# Designing a minibinder for a DUF2384 domain-containing protein

The target is a DUF2384 domain-containing protein from *Roseomonas* genomospecies 6, possibly represented here by a single domain.

Target sequence: MNDLVARARWWAEVQAAEDPNGRRAEDTLYAALAKEIERLRADLDALEAKRRAADEAGKTPFEINHIRWQKRKDELLREVATLPGHLVAAWLRDGKVFGVIAEDGETRVPAFQITKGKPHPLIGQLLQILRPRRSDWEIFSWFARPDTWTCRGRRPLELLDEDPAAVLDAARHHVEERWD

Starting 93-residue binder: MKKYEKLKALIKYNPFTGKYDIRVKIYDEDGKSKRFDFDDVGPTKREALRYVLRMVRELEERFGVEVEVELFDKDDDNDDVKKIYDDIYNKEN

Predicted starting complex, target first:
């Protein structure tokens, strides 16, 4: 979603630069499209906030935590491709990948961990950092969530090849965060 | 039944959502803790701290104890969050 706005704005700059009439990028068709996408995102966010408020009405904070966590698990399985755990059982046993246990009792293994038919070498290192302090569902959520530390708003799963050092630093920060 | 009598809360602004997140630890009488992460508990620091007060009241009602509260701010002075929390507490009690 955020990539579409950035791409529309980039095309607006291209269109303005090539316009024989010298129109500015913010006045082009691509700029208008970028603004409309932003408005639709705001509308979607408002609808999601309304839905969440209705679901949480009358609930206590700890009940809300449970509701949100169950929805987060469903969201993760919907948005991130997984493999059946039996296909990679040896790698699961050896700590080369992690999996989560879905409500049906079956293990699902997030597919981003596997590159060219084998476990990405960073995963074992990340699990050594994360598993002492986090469950596998929390680790899955962390990989799929925009990171505000060294991943600079990108999701760690996006940066495994692109910037492995940033992912490692973000993992350490995630588990070592001080509150004082 | 274990009673949770202490709560620590870290208040965090999330610039990517424009909302506040909180990280919570609750402690039983033996000092063992449980961790809870709450995302999007409100668009302002005050709303996030009201959410913390609701958690404190939930624990106090459930266990019949007065809960000790310790507050931290990831992005600002810890004294500011305590002042806001105390103001909410005084106005709602």
């Amino acid at each position: 979603m955020n990539d579409l706005v950035a791409r529309a704005r980039w095309w607006a700059e291209v269109q303005a630069a090539e316009d024989p009439n010298g129109r500015r990028a913010e006045d082009t068709l691509y700029a208008a499209l970028a603004k409309e996408i932003e408005r639709l995102r705001a509308d979607l966010d408002a609808l999601e906030a309304k839905r969440r408020a209705a679901d949480e009405a009358g609930k206590t904070p700890f009940e809300i935590n449970h509701i949100r966590w169950q929805k987060r698990k469903d969201e993760l399985l919907r948005e991130v491709a997984t493999l059946p755990g039996h296909l990679v059982a040896a790698w699961l046993r050896d700590g080369k990948v992690f999996g989560v246990i879905a409500e049906d009792g079956e293990t699902r293994v997030p597919a981003f961990q596997i590159t060219k038919g084998k476990p990405h070498p960073l995963i074992g290192q990340l699990l050594q950092i994360l598993r002492p302090r986090r469950s596998d569902w929390e680790i899955f959520s962390w990989f799929a969530r925009p990171d505000t530390w060294t991943c600079r708003g990108r999701r760690p799963l996006e940066l495994l090849d692109e910037d492995p050092a940033a992912v490692l630093d973000a993992a350490r920060h995630h588990v070592e965060e001080r509150w004082d | 039944m274990k009673k949770y009598e202490k709560l620590k809360a870290l208040i965090k602004y999330n610039p990517f959502t424009g909302k506040y997140d909180i990280r919570v630890k609750i402690y039983d009488e033996d000092g063992k803790s449980k961790r809870f992460d709450f995302d999007d508990v409100g668009p302002t620091k005050r709303e996030a701290l009201r959410y913390v007060l609701r958690m404190v009241r939930e624990l106090e009602e459930r266990f019949g104890v007065e809960v000790e509260v310790e507050l931290f701010d990831k992005d600002d002075d810890n004294d500011d969050v305590k002042k806001i929390y105390d103001d909410i507490y005084n106005k709602e009690n």

The target's site combines a helical patch around Pro61, Phe62 and Asn65 with loops bearing Arg134, Arg145, Thr148, Glu177 and Trp179. All structures and binding outcomes here are computed, not measured. Each round modifies the incumbent, the best design so far, and is judged against it.

## Round 1: arginine 23 to lysine

Predicted affinity is essentially unchanged, and the incumbent stays. On the binder's second strand, either side chain touches the target's Trp179. Lysine adds a hydrogen bond to the target's His174 backbone but merely trades one positive neighbor, Arg145, for another, Arg134.

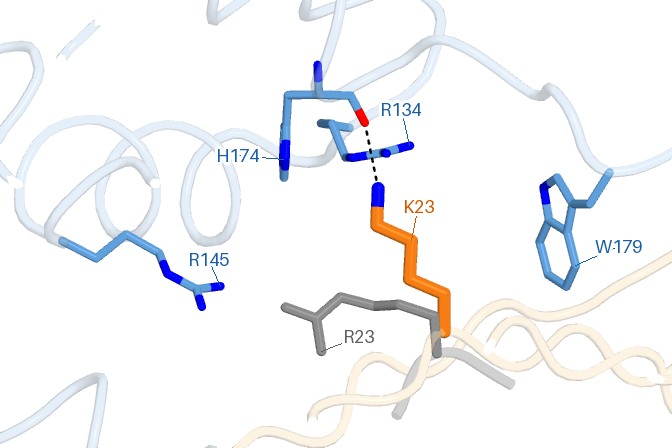
Arginine 23 to lysine near target Arg134, Arg145, His174 and Trp179, with the old side chain gray, the new orange and target residues blue. Here and below, any dashes link polar atoms that lie close in one sampled model; a bond that most other predictions lack is treated as absent in the text.

## Round 2: leucine 10 to isoleucine

Predicted binding is weaker. On the first strand, leucine reaches the target's Glu177 and Trp179, whereas isoleucine reaches only Trp179. Binder Lys12 also loses its salt bridge to Glu177. Branching nearer the backbone may fit less well here.

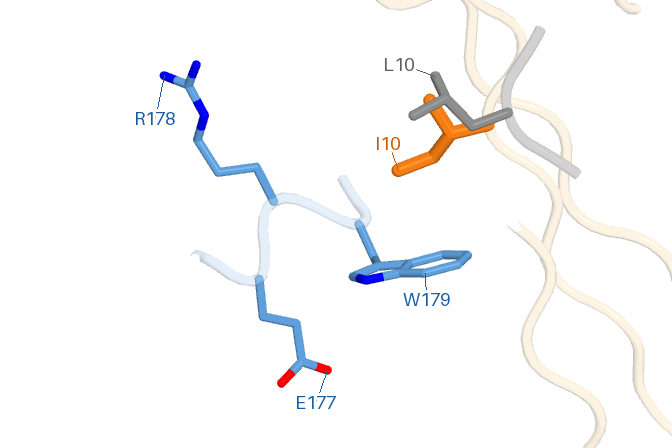
Leucine 10 to isoleucine, with target Glu177, Arg178 and Trp179.

## Round 3: lysine 25 to phenylalanine, arginine 35 to lysine, aspartate 40 to glutamate, tyrosine 51 to leucine

The result is a large predicted loss. In a binder loop, Asp40 pairs with the target's Arg52 and makes a backbone hydrogen bond to Arg68; the longer glutamate only grazes them. Binder position 35 stops touching target Arg134, although Phe25 adds contact with Glu177. No single substitution can be blamed.

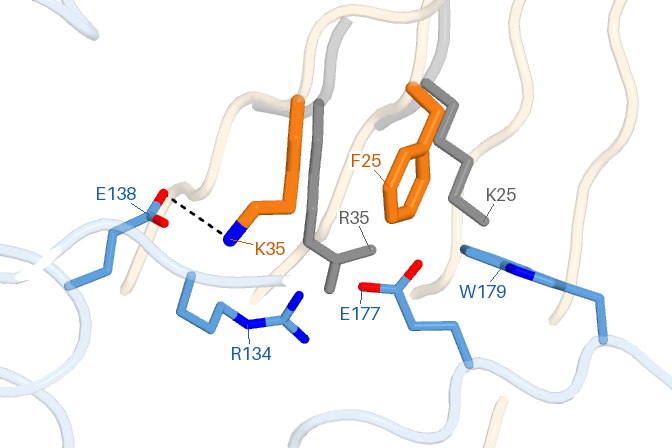
Arginine 35 to lysine and lysine 25 to phenylalanine, with target Arg134, Glu138, Glu177 and Trp179.

## Round 4: leucine 10 to isoleucine, arginine 35 to lysine, aspartate 37 to alanine, leucine 59 to glutamine

Predicted affinity is much lower. In the binder's helix, polar Gln59 gives up leucine's hydrophobic contact with target Phe62, and on the third strand Ala37 loses a backbone hydrogen bond to target Asn65. A new salt bridge from binder Lys35 to target Asp180 apparently cannot compensate.

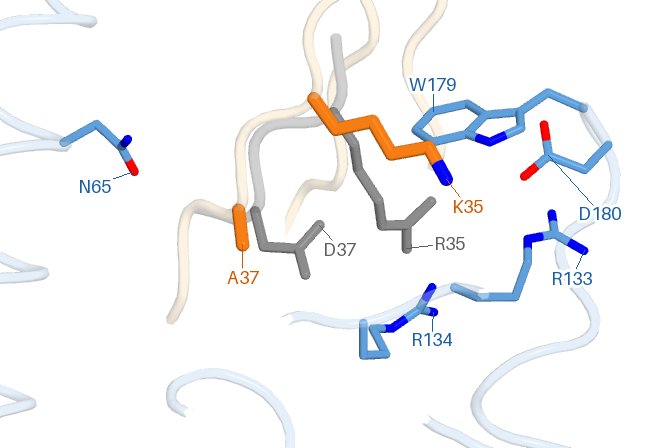
Arginine 35 to lysine and aspartate 37 to alanine, with target Asn65, Arg133, Arg134, Trp179 and Asp180.

## Round 5: lysine 8 to tyrosine, phenylalanine 16 to leucine, arginine 54 to tyrosine, glutamate 58 to isoleucine

These substitutions are expected to reduce affinity sharply. The binder's helical Glu58 hydrogen-bonds to target Thr60 and the Phe62 backbone; isoleucine stays in contact but has no polar group to offer. In a binder loop, Leu16 exchanges target Gly153 for Pro146. The missing hydrogen bonds plausibly contribute.

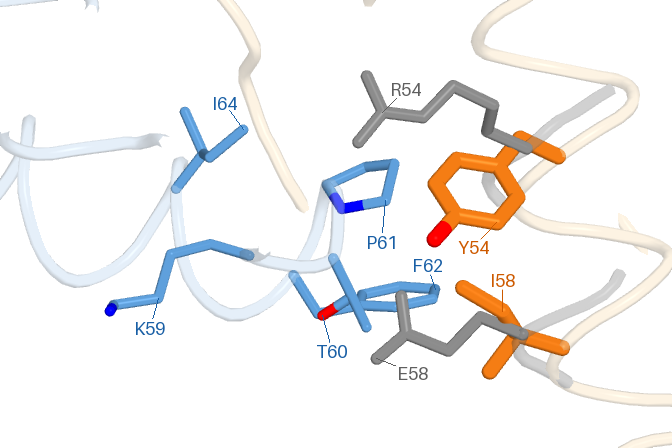
Glutamate 58 to isoleucine and arginine 54 to tyrosine, with target Lys59, Thr60, Pro61, Phe62 and Ile64.

## Round 6: phenylalanine 16 to lysine, phenylalanine 36 to glycine, aspartate 39 to glutamate, tyrosine 51 to phenylalanine

Predicted binding is far weaker, and the binder cannot be placed reliably. The incumbent's Phe16 lies against target Thr148 and Gly153, and its third-strand Phe36 against Phe62. Removing both rings may cost important packing, but the new contacts are unknown.

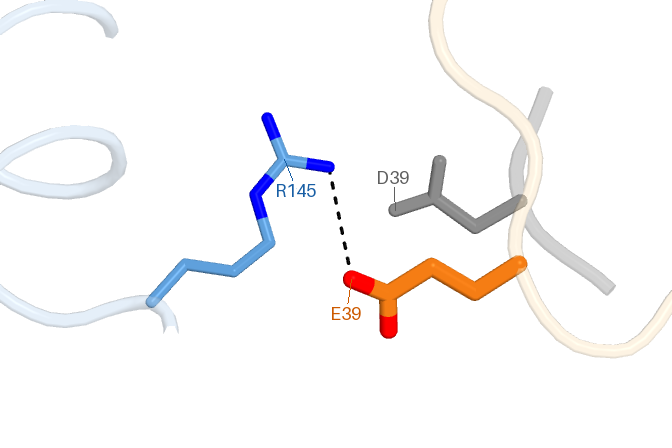
Aspartate 39 to glutamate, with target Arg145.

## Round 7: phenylalanine 36 to histidine, arginine 54 to glutamine, methionine 55 to threonine, leucine 59 to proline

A large predicted loss follows. Binder positions 36, 55 and 59, which together surround target Phe62, all lose steady contact, and the binder shifts. The hydrophobic cluster seems dismantled, and proline may also distort the helix.

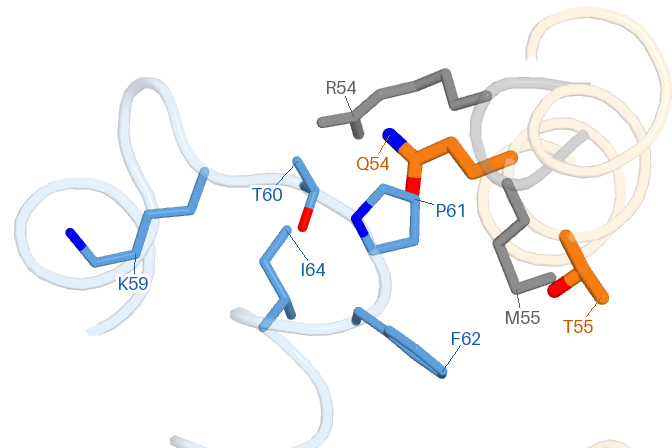
Arginine 54 to glutamine and methionine 55 to threonine, with target Lys59, Thr60, Pro61, Phe62 and Ile64.

## Round 8: arginine 35 to glutamine

Predicted affinity is lower. On the third strand, arginine rests against the target's like-charged Arg134, while glutamine hydrogen-bonds to it. That apparent relief does not explain the result, though contact lost between binder Phe38 and target Pro61 might contribute.

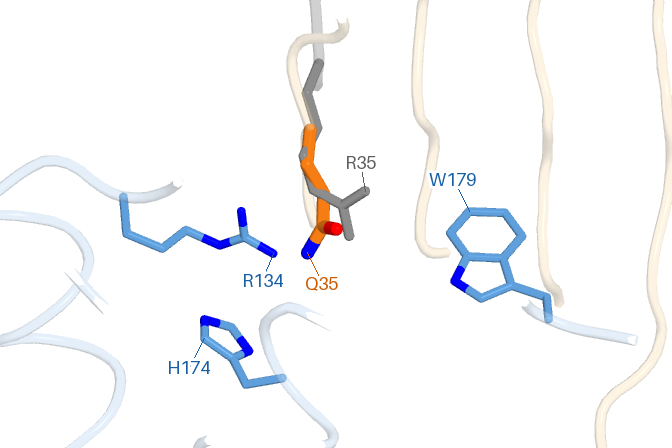
Arginine 35 to glutamine, with target Arg134, His174 and Trp179.

## Round 9: leucine 10 to proline

This is expected to reduce affinity. Like isoleucine, proline keeps target Trp179 but loses Glu177, and binder Lys74 loses its Glu177 salt bridge. Both variants suggest that leucine's reach matters.

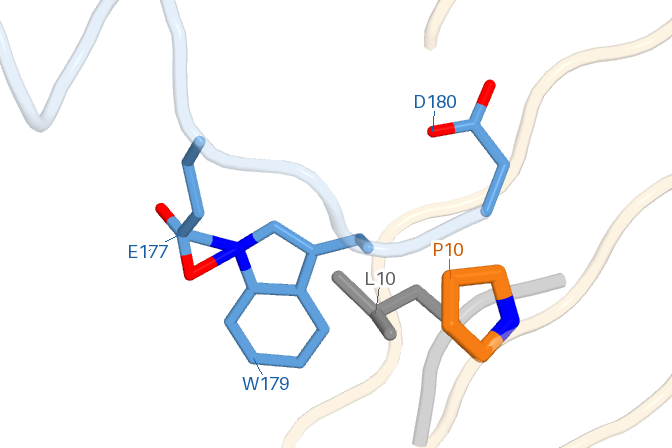
Leucine 10 to proline, with target Glu177, Trp179 and Asp180.

## Round 10: lysine 8 to isoleucine, aspartate 21 to asparagine, arginine 35 to threonine, phenylalanine 38 to threonine

Predicted binding weakens. On the binder's third strand, short Thr35 has no steady partner, and Thr38 replaces ring contacts with target Pro61 and Asn65 by a hydrogen bond to Asn65. Their separate effects remain unresolved.

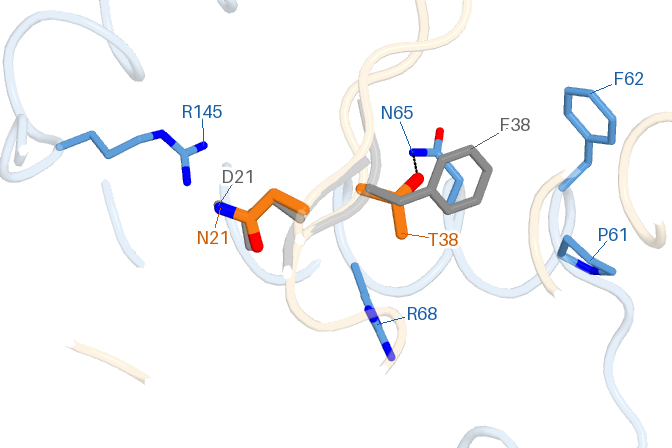
Phenylalanine 38 to threonine and aspartate 21 to asparagine, with target Pro61, Phe62, Asn65, Arg68 and Arg145.

## Round 11: phenylalanine 36 to glutamate, aspartate 37 to glutamate, methionine 55 to arginine, phenylalanine 72 to aspartate

Predicted affinity falls steeply, and no dependable binding arrangement emerges. Charges replace the binder's Phe36 and Met55, which touch target Phe62, and its fourth-strand Phe72, which touches Trp179. Burying charge against these rings is probably costly.

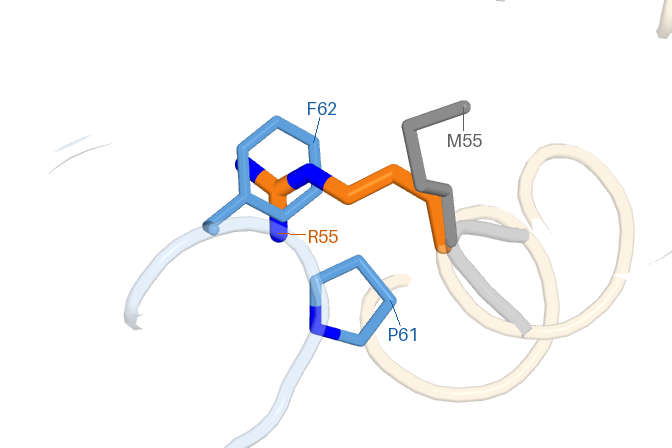
Methionine 55 to arginine, laid onto the incumbent's pose, with target Pro61 and Phe62.

## Round 12: phenylalanine 16 to glutamine, lysine 25 to valine, phenylalanine 36 to asparagine, leucine 59 to valine

The predicted loss is large. Binder Gln16 only brushes the target loop that phenylalanine covers, and Asn36 loses target Phe62, although Val59 retains it. Small polar groups appear to be poor replacements for these rings.

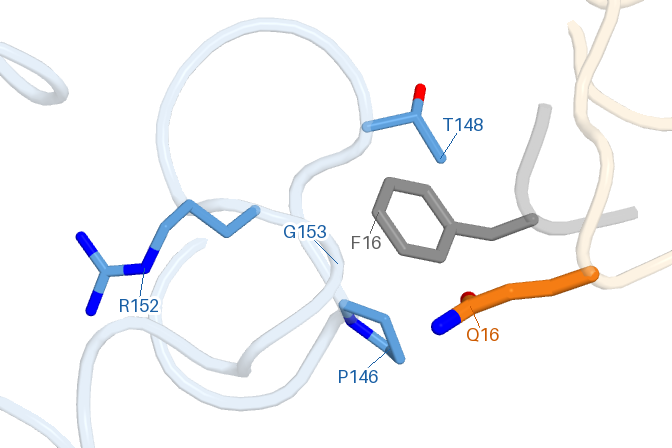
Phenylalanine 16 to glutamine, with target Pro146, Thr148, Arg152 and Gly153.

## Round 13: phenylalanine 38 to isoleucine

This brings a predicted gain, and the variant becomes the incumbent. Isoleucine, whose branching suits strands, keeps target Asn65 but releases Pro61. Binder Asp37 gains a salt bridge to target Arg134, and binder Arg35 bonds to the Arg133 backbone. Other polar contacts disappear, so a better overall fit is only an inference.

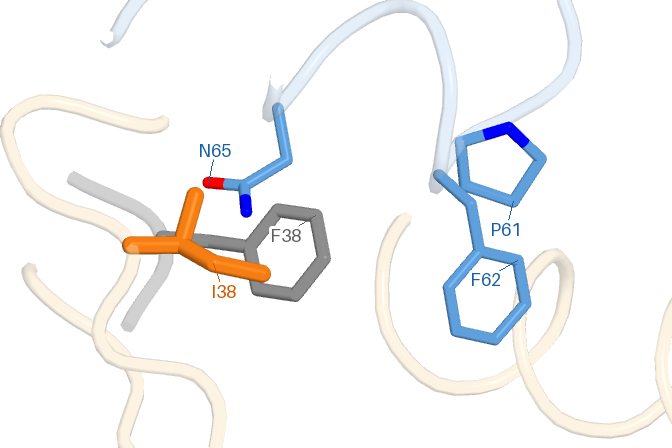
Phenylalanine 38 to isoleucine, with target Pro61, Phe62 and Asn65.

## Round 14: arginine 35 to methionine

Predicted binding is much weaker. The incumbent's arginine bonds to the target's Arg133 backbone and pairs with Glu138; methionine only leans on Arg134. Since glutamine also brings a predicted loss, arginine's reach and charge together seem valuable.

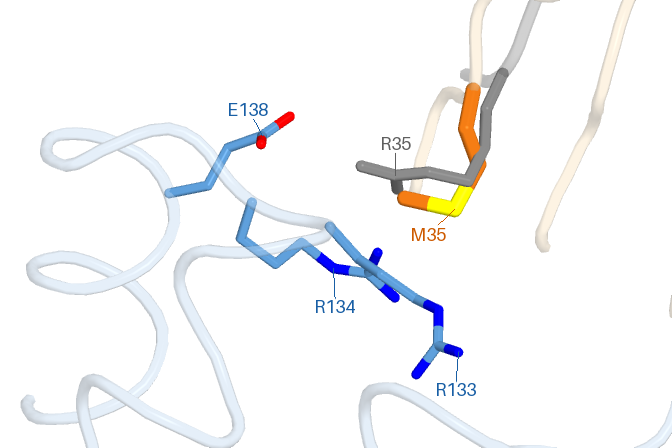
Arginine 35 to methionine, with target Arg133, Arg134 and Glu138.

## Round 15: lysine 25 to valine

Predicted affinity is far lower. This second-strand position touches target Trp179 either way, so its own contacts offer no explanation. Elsewhere, binder Lys12 and Asp21 lose salt bridges to target Glu177 and Arg145, respectively.

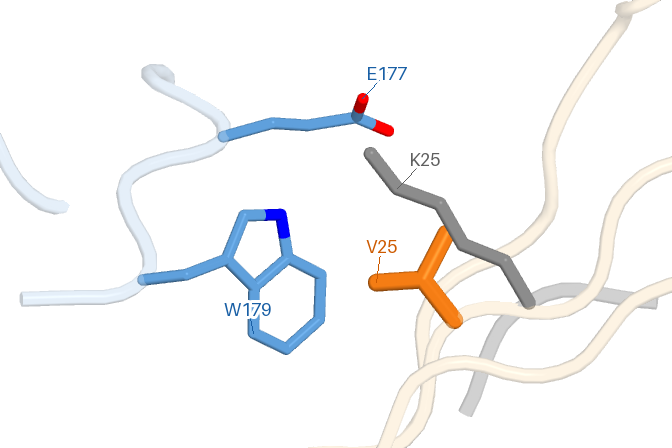
Lysine 25 to valine, with target Glu177 and Trp179.

## Round 16: lysine 12 to alanine, lysine 25 to valine, tyrosine 51 to phenylalanine, phenylalanine 72 to tyrosine

This combination is expected to enhance affinity and becomes the incumbent. Ala12 surrenders the salt bridge to target Glu177, but binder Arg35 forms one, and Val25 now touches both Glu177 and Trp179. In the helix, Phe51 loses tyrosine's hydrogen bonds while still touching target Pro61 and Ile64; Tyr72 keeps target Trp179 and Asp180. Valine alone causes a large predicted loss, so context evidently matters, and no one substitution earns the credit.

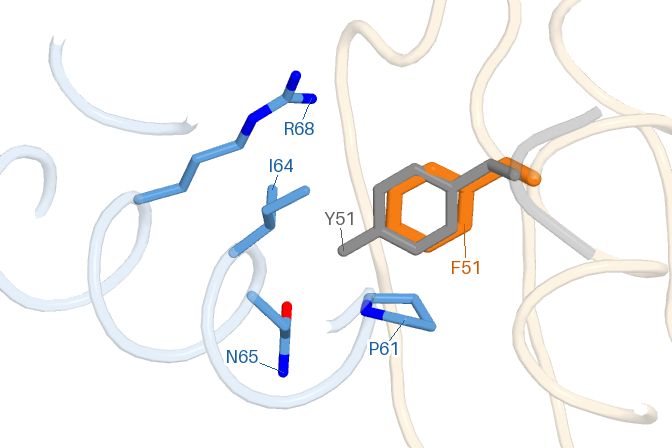
Tyrosine 51 to phenylalanine, with target Pro61, Ile64, Asn65 and Arg68.

## The final design

The best design carries the substitutions of rounds 13 and 16. Its modelled interface is confident, and its predicted binding is far stronger than the starting binder's.

Final sequence: MKKYEKLKALIAYNPFTGKYDIRVVIYDEDGKSKRFDIDDVGPTKREALRFVLRMVRELEERFGVEVEVELYDKDDDNDDVKKIYDDIYNKEN

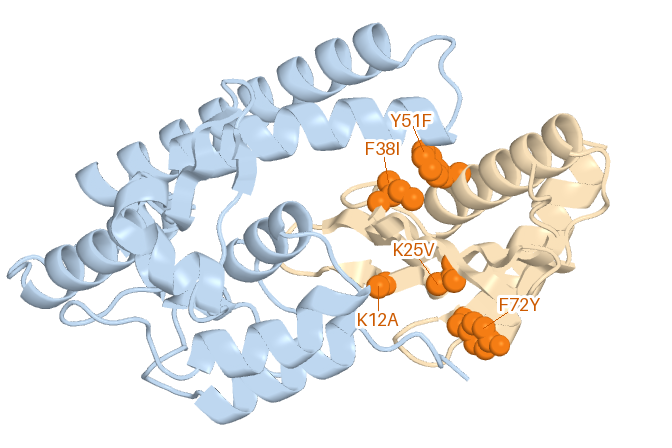
The final complex, with the target pale blue, the binder pale orange and side chains that differ from the start as orange spheres.

## What this target wants

The predictions favor hydrophobic binder residues around the target's Pro61 and Phe62: Phe36, Phe51, Met55 and Leu59, with Ile38 beside Asn65. Around target Trp179, they favor Leu10 and an aromatic ring at 72, with Val25 only in its final company. Binder Phe16 covers the loop bearing target Thr148. Much of this evidence comes from grouped substitutions.

Among polar binder residues, they support Arg35, which finally reaches target His174 and Glu177, and retain aspartates facing the target's Arg134 and Arg145. They argue against replacing Arg35, putting isoleucine or proline at 10, or exchanging the hydrophobic residues around target Phe62 for small, polar or charged ones.